Side-chain choices in a minibinder against NrdR

Target, the bacterial transcriptional repressor NrdR: MECPNCHENASKVIDSRPSDENRSIRRRRECENCGYRFTTFERVEQTPLLVIKNDGTREPFNREKILRGVMMAAQKRPISSQQLDTLVDHVDNAVRKQGVSEISSKEIGEIVMDELANLDDVAYIRFASIYRQFTDVSGFMEAMTDMLKKQHGED

Starting binder, 71 residues: SVKLLPANPEERKEIIRQLRENGVDLSDYKGKTYYVVESPGKRYFIFVGRNKKGKLAIFLLVNGELIIVAQ

Here is the predicted structure of the unmutated complex.
Amino acid sequence: MECPNCHENASKVIDSRPSDENRSIRRRRECENCGYRFTTFERVEQTPLLVIKNDGTREPFNREKILRGVMMAAQKRPISSQQLDTLVDHVDNAVRKQGVSEISSKEIGEIVMDELANLDDVAYIRFASIYRQFTDVSGFMEAMTDMLKKQHGED
Amino acid sequence: SVKLLPANPEERKEIIRQLRENGVDLSDYKGKTYYVVESPGKRYFIFVGRNKKGKLAIFLLVNGELIIVAQ
Repeated sequence: MECPNCHENASKVIDSRPSDENRSIRRRRECENCGYRFTTFERVEQTPLLVIKNDGTREPFNREKILRGVMMAAQKRPISSQQLDTLVDHVDNAVRKQGVSEISSKEIGEIVMDELANLDDVAYIRFASIYRQFTDVSGFMEAMTDMLKKQHGED
Repeated sequence: SVKLLPANPEERKEIIRQLRENGVDLSDYKGKTYYVVESPGKRYFIFVGRNKKGKLAIFLLVNGELIIVAQ
């Protein structure tokens, strides 16, 4: 690895320890040419993923945006921050398992709603109102029917 | 099955009462309609109207708690 001080490709690892809940490895390195010590982080590479918005524009996939959305939907609900964090991890995994470089915001919303249906019906409905942007009663009633069919039998 | 039904007069009175308890001023809305959704072990009350800006307002009542779906 190139030394940030002398720019020679001559460093050794002198310490390694888990970081970021085992999602990365923090390493102390020492340059064998100039003795400069520096820290590096090693993570699993995540390929850039774009979200296609309803207006056709694109933005980077952002886990924190999803988390903020489900937190708003879960306000005053008996849902822990850990439950929400786990839900967002499941969504992130489901999205990335599709192996695509672009995914619609509508499809992400449906994945989130599948997770919320097993967690809290009020949070599900609140989130649906954000992502489906109902223009009339029929769209809302369809979402309500889908949720209730999942909870009480879907015959 | 899940059924969407227009509220009968007694259900309409109850929906209005719960909306007022949650601070909704019904004079702020036009085109007001009331629905009940019945499923096993659950009953949801629904209000649909248009606000002063002409936008669709949908309120859901679950066990007396007001949930704003749209406004």

The site was a largely helical surface of NrdR, with a hydrophobic patch including V122, I125, F134, V137, F140, M141, M144 and L148, and the charged residues R77, D121 and R126 alongside. The binder met it mainly with its beta strands. All structures and outcomes here are computed predictions, and none has been checked by experiment. Each mutation was made on the best design so far and compared with it.

1. K42->L, in strand 3, was predicted to be neutral. The lysine had formed a salt bridge with target D121, whereas leucine only grazed target R77. Binder L4 gained packing against target L148, which may have offset the loss. K42 stayed.

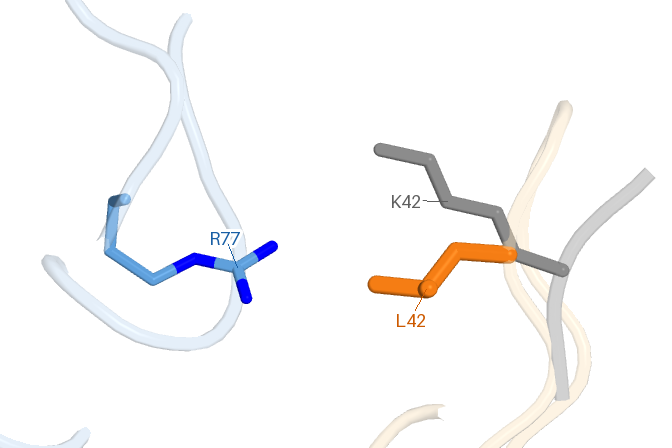
K42->L near target R77, with the old binder laid onto the new pose and, as in all close-ups, the old side chain gray, the new one orange and target residues blue. The close-ups each come from a single predicted structure, whose polar contacts are dashed; only those that persist from model to model count as bonds in the text.

2. V69->I, in strand 5, left predicted binding about the same. The backbone hydrogen bond to target S129 remained, while the side chain traded target F134 and F140 for I125 and R126. This looked like an even exchange, and valine was retained.

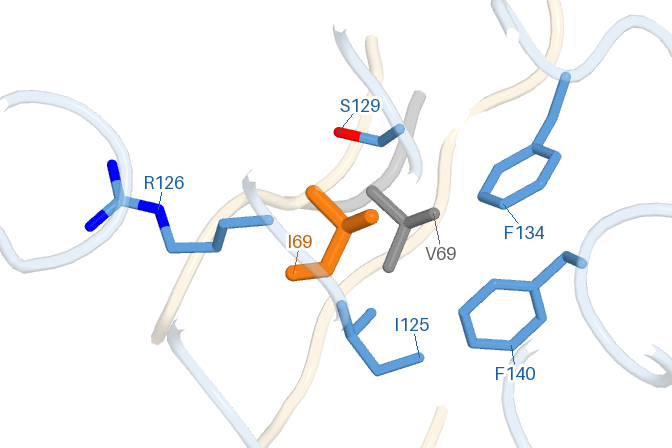
V69->I with target I125, R126, S129, F134 and F140.

3. Y44->D, in strand 3, was predicted to be strongly deleterious. Tyrosine had hydrogen-bonded to target D121 and rested against M144 and L148. The variant could not be placed reliably, so its contacts are unknown, but a short, negative side chain would plausibly repel D121 and cover the hydrophobic residues poorly. It was dropped.

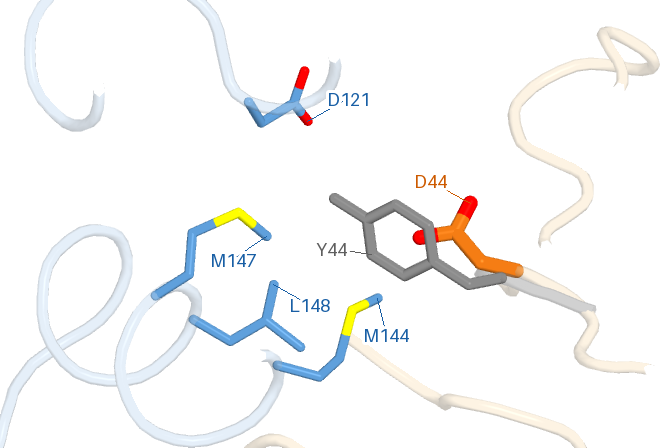
Y44->D laid onto the earlier design's pose, with target D121, M144, M147 and L148.

4. With Y44->K, the modelled interaction got weaker. The new lysine formed a salt bridge with target D121, but binder K42 lost its own, and the tyrosine's packing against target M144 and L148 disappeared. New contacts from binder Y35 to target V137 and from the binder I68 backbone to target R126 apparently did not compensate. Y44 stayed.

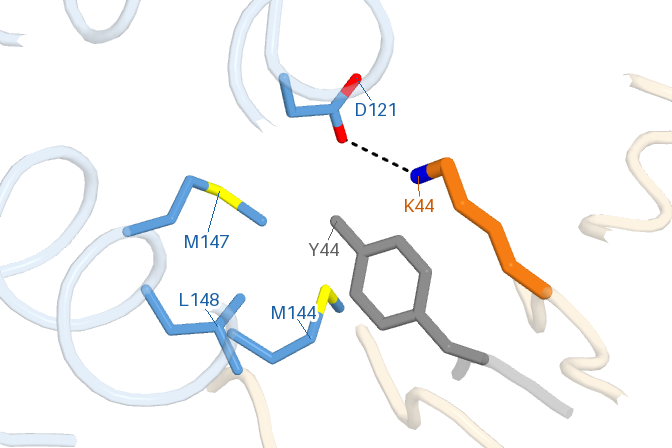
Y44->K with target D121, M144, M147 and L148.

5. I46->M, in strand 3, was expected to give a stronger binder. Isoleucine had touched target F140 and M141, while methionine kept only F140, and the pose shifted. Binder V2 now reached target M141, binder L60 reached target F140, and binder I58 moved from target F140 to V137. The flexible, unbranched methionine may have let the whole sheet settle better on the patch. M46 was carried forward.

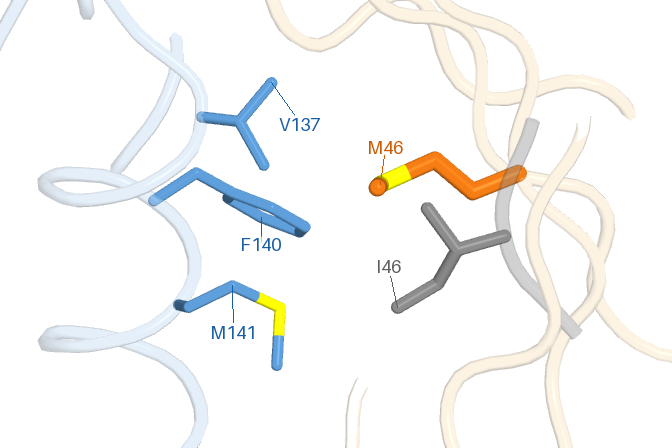
I46->M with target V137, F140 and M141.

6. E65->Q, in strand 5, was neutral by the score. Salt bridges to target R77 and R126 gave way to a hydrogen bond with R77, and binder I67 picked up target I125. The negative charge therefore seemed dispensable when a polar contact remained. The design kept E65.

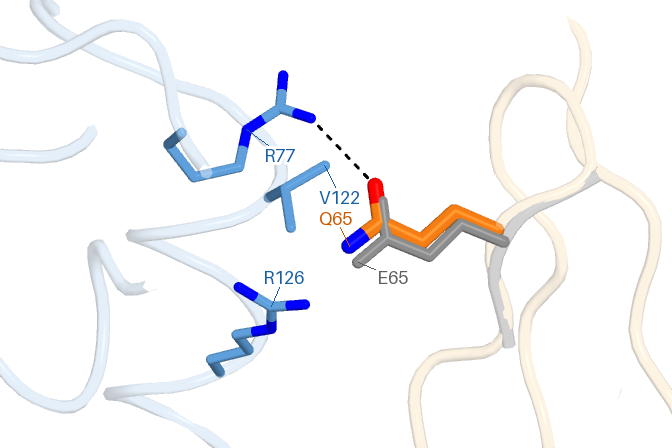
E65->Q with target R77, V122 and R126.

7. Predicted binding was far weaker after Y44->I. Isoleucine still lay against target M144 but could not supply the hydrogen bond to D121. Binder V2 also lost target M141, although binder I67 gained target I125. Hydrophobicity alone seemed insufficient here, perhaps because a short, branched side chain cannot span M144 and D121. The mutation was discarded.

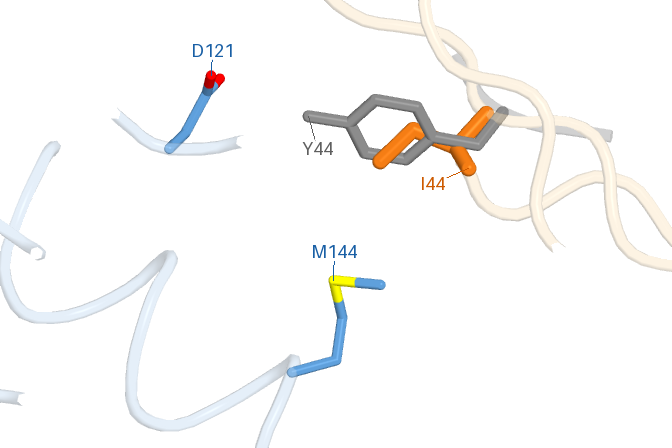
Y44->I with target D121 and M144.

8. S39->M, in strand 2, was predicted to be beneficial. The small, polar serine had only brushed target L148, whereas methionine nestled against target M144 and M147. The likely gain came from burying more of this helix's nonpolar face. M39 joined M46 in the best design so far.

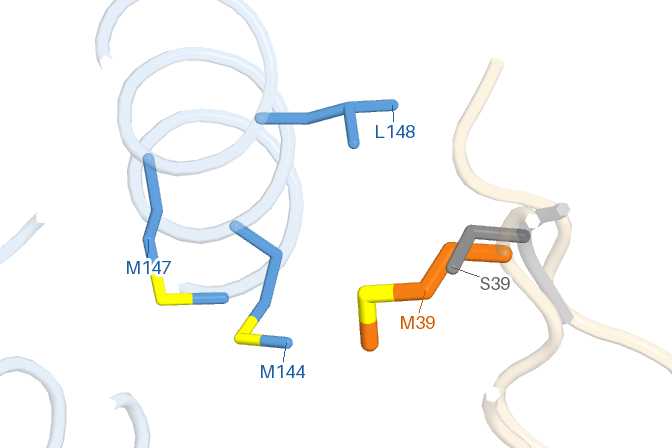
S39->M with target M144, M147 and L148.

9. Y44->W left the modelled interaction essentially unchanged. Tryptophan lacked the hydrogen bond to target D121 but packed against D121, I125 and M144. Binder M39 took over target L148 from binder P40, and binder V69 gained a backbone hydrogen bond to target S129. Broad aromatic packing could apparently stand in for the tyrosine hydroxyl. Y44 was retained.

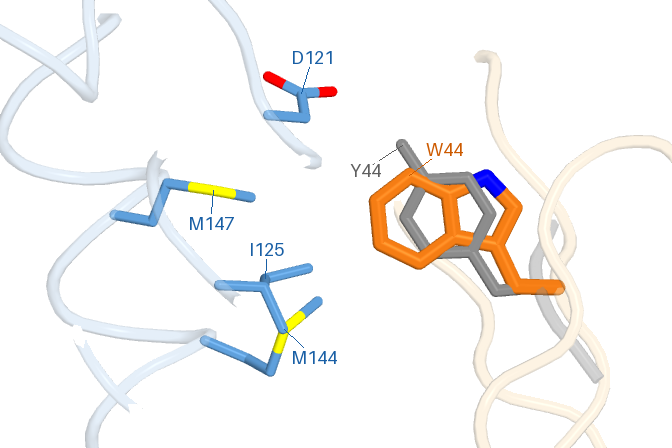
Y44->W with target D121, I125, M144 and M147.

10. V69->I, now tried alongside M39 and M46, was inferior by the score. Isoleucine kept target F134 and F140 and added I125, R126 and a backbone hydrogen bond to S129. Binder I67 also gained target R126, but binder P40, Y44 and I58 lost their packing against target L148, M144 and V137, respectively. The extra methyl group, tolerated in trial 2, may have lifted other parts of the sheet in this background. V69 stayed.

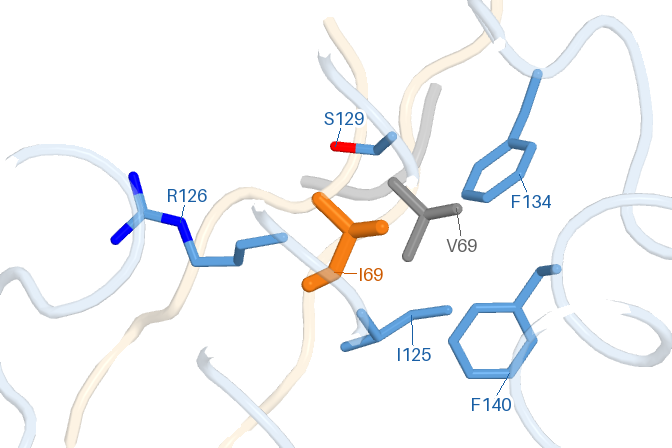
V69->I with target I125, R126, S129, F134 and F140.

11. I58->M, in strand 4, was predicted to be neutral. Methionine preserved the contact with target V137 and extended to D136. A flexible chain seemed to fit, though nonpolar contact with an aspartate probably offered little. It was not carried forward.

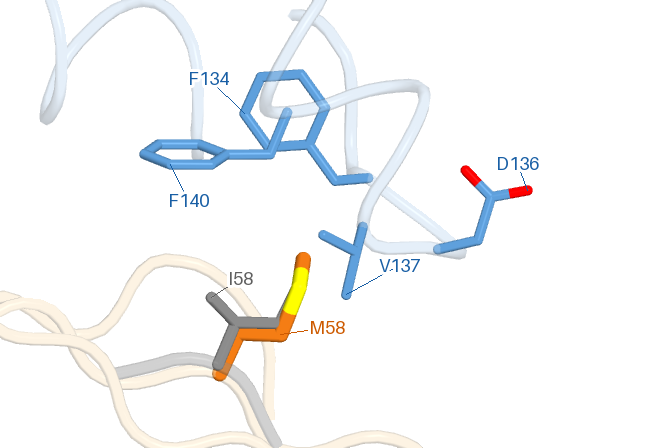
I58->M with target F134, D136, V137 and F140.

12. K55->R, also in strand 4, made no real difference to predicted binding. The positive charge was conserved, and neither side chain held a lasting contact with NrdR. K55 remained.

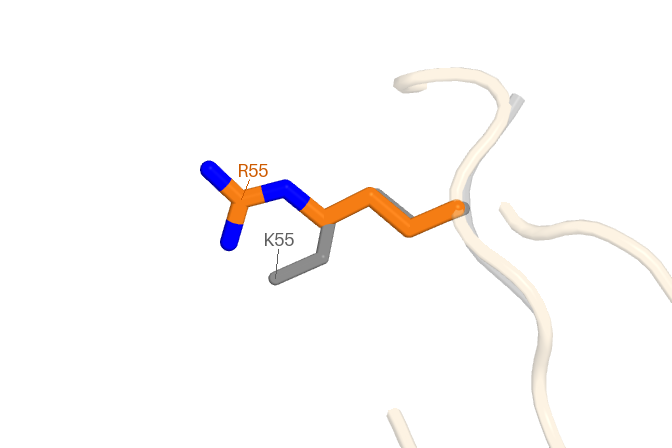
K55->R, with no target residue close enough to draw.

13. E21->D, in helix 1, came out level by the score. Neither acid engaged the target consistently, so shortening the side chain presumably had little to disturb. E21 was kept.

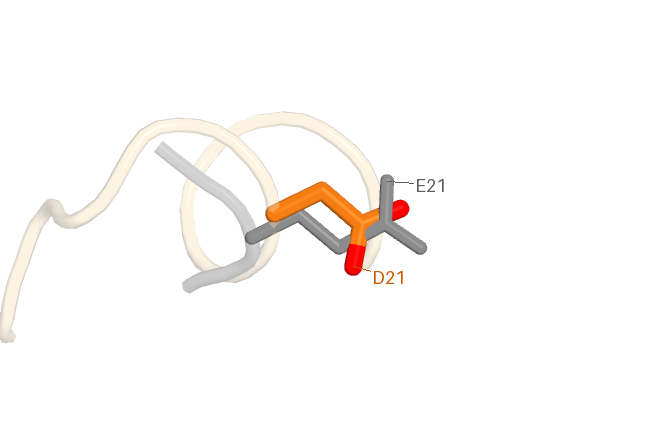
E21->D, with no target residue near enough to show.

14. After V48->T, in strand 3, the modelled interaction was about as strong as before. Valine had packed against target V137, which the similarly sized but more polar threonine only skimmed. Binder I58 gained target D136, possibly making up the difference. V48 stayed.

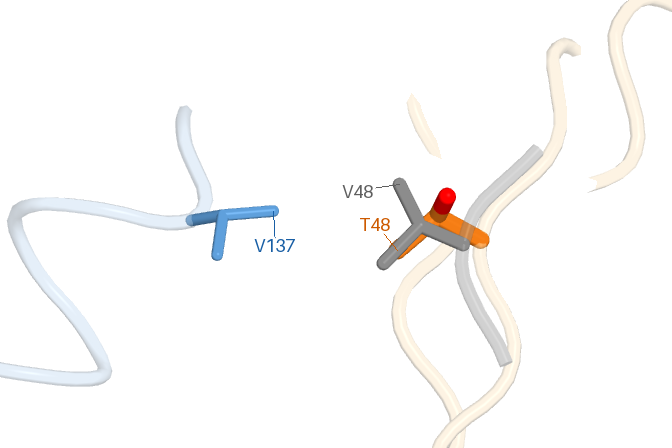
V48->T with target V137.

15. N8->T, in a binder loop, was predicted to be neutral. Neither residue had a stable partner on the target. Binder V37 gained a contact with target M141 without evident benefit, and the mutation was left out.

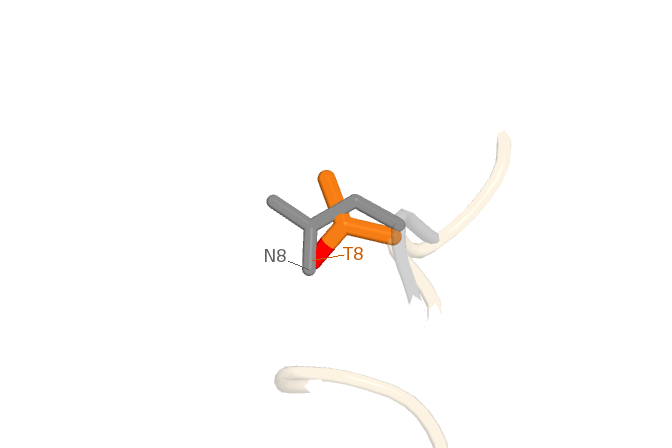
N8->T, with no target residue within drawing range.

16. V2->W, in the N-terminal loop, was expected to give a weaker binder. Valine had fitted against target M141, M144, T145 and L148. Tryptophan touched F140, M141, M144 and L148 and hydrogen-bonded to T145. Although binder I67 gained target R126, binder P40 and Y44 lost packing, and binder E65 lost its salt bridge to target R77. The bulky ring may have made room for itself at the expense of the wider interface. V2 was retained.

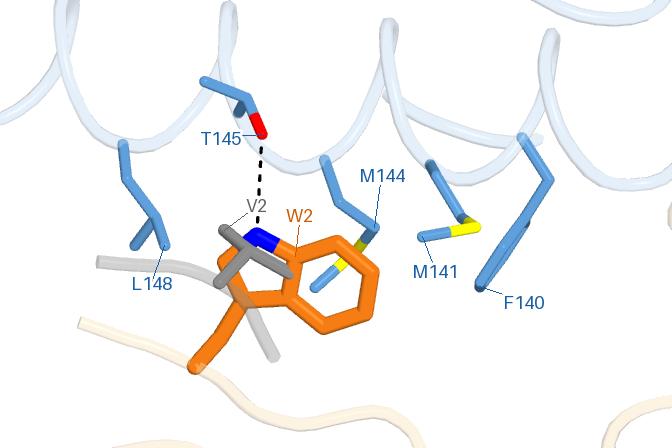
V2->W with target F140, M141, M144, T145 and L148.

17. I58->Y made predicted binding far weaker. Like methionine in trial 11, tyrosine kept target V137 and added D136, so those contacts do not explain the drop. Elsewhere, binder V37 and I67 gained target F140 and R126, while binder P40 lost target L148 and binder E65 lost its bridge to target R77. A rigid ring may have strained a space that aliphatic chains could fit. I58 stayed.

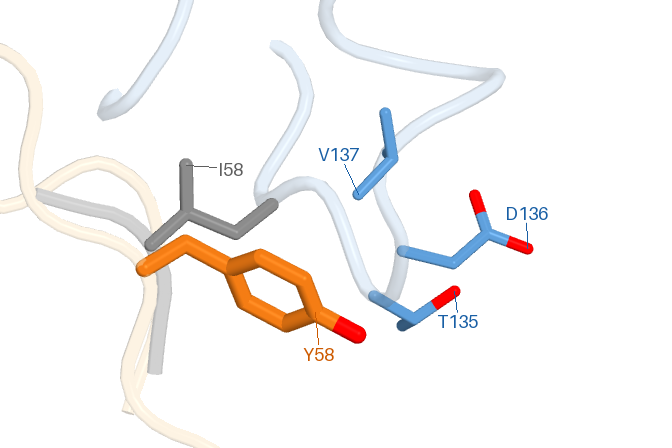
I58->Y with target T135, D136 and V137.

18. M39->L was neutral by the score. Leucine kept target M144 and exchanged M147 for L148. This suggested that the advantage over serine lay in hydrophobic coverage, with no special need for sulfur. M39 remained.

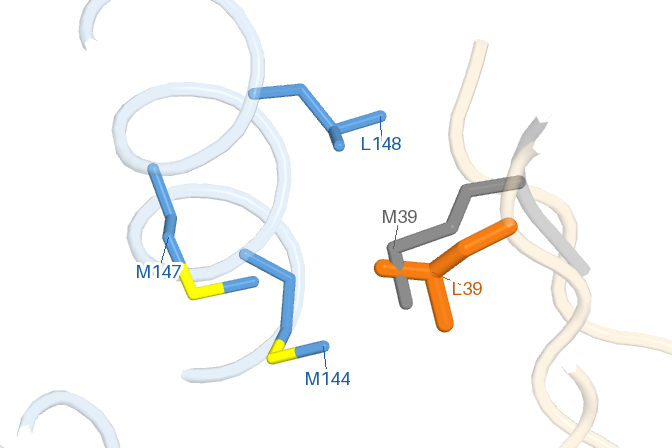
M39->L with target M144, M147 and L148.

The best design overall carried I46->M and S39->M. It was far superior to the start by the score, and its interface was predicted with confidence.

Final sequence: SVKLLPANPEERKEIIRQLRENGVDLSDYKGKTYYVVEMPGKRYFMFVGRNKKGKLAIFLLVNGELIIVAQ

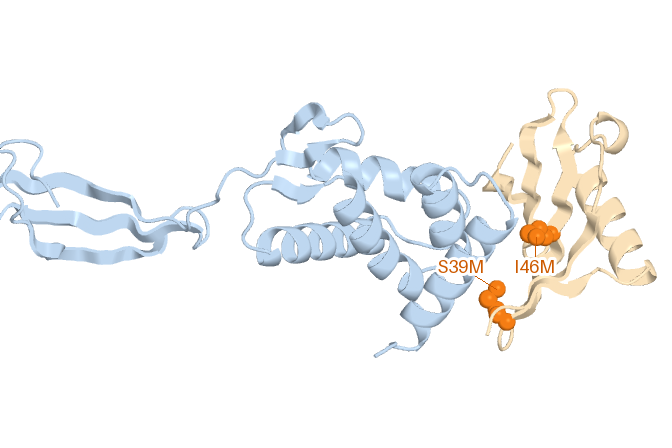
The whole final complex, with the target pale blue, the binder pale orange and the mutated side chains M39 and M46 as orange spheres.

Against this surface of NrdR, the predictions favor a sheet of mostly medium-sized hydrophobic side chains. That means methionine at binder position 46 against target F140, and methionine or leucine at 39 against target M144 and its neighbours. Binder V2, L4, V48, I58, L60, V62, I67 and V69 cover the rest of the patch. Binder position 44 does best with a large aromatic residue, tyrosine or tryptophan, that reaches both target D121 and M144. Binder K42 and E65 supply salt bridges, though each could be replaced singly with little predicted cost.

The predictions argue against aspartate, lysine or isoleucine at binder position 44, and against added bulk in the form of tryptophan at 2, tyrosine at 58 or, with both methionines present, isoleucine at 69. Each of those larger residues gained contacts locally while others were lost elsewhere, so a mutation is best judged across the whole interface.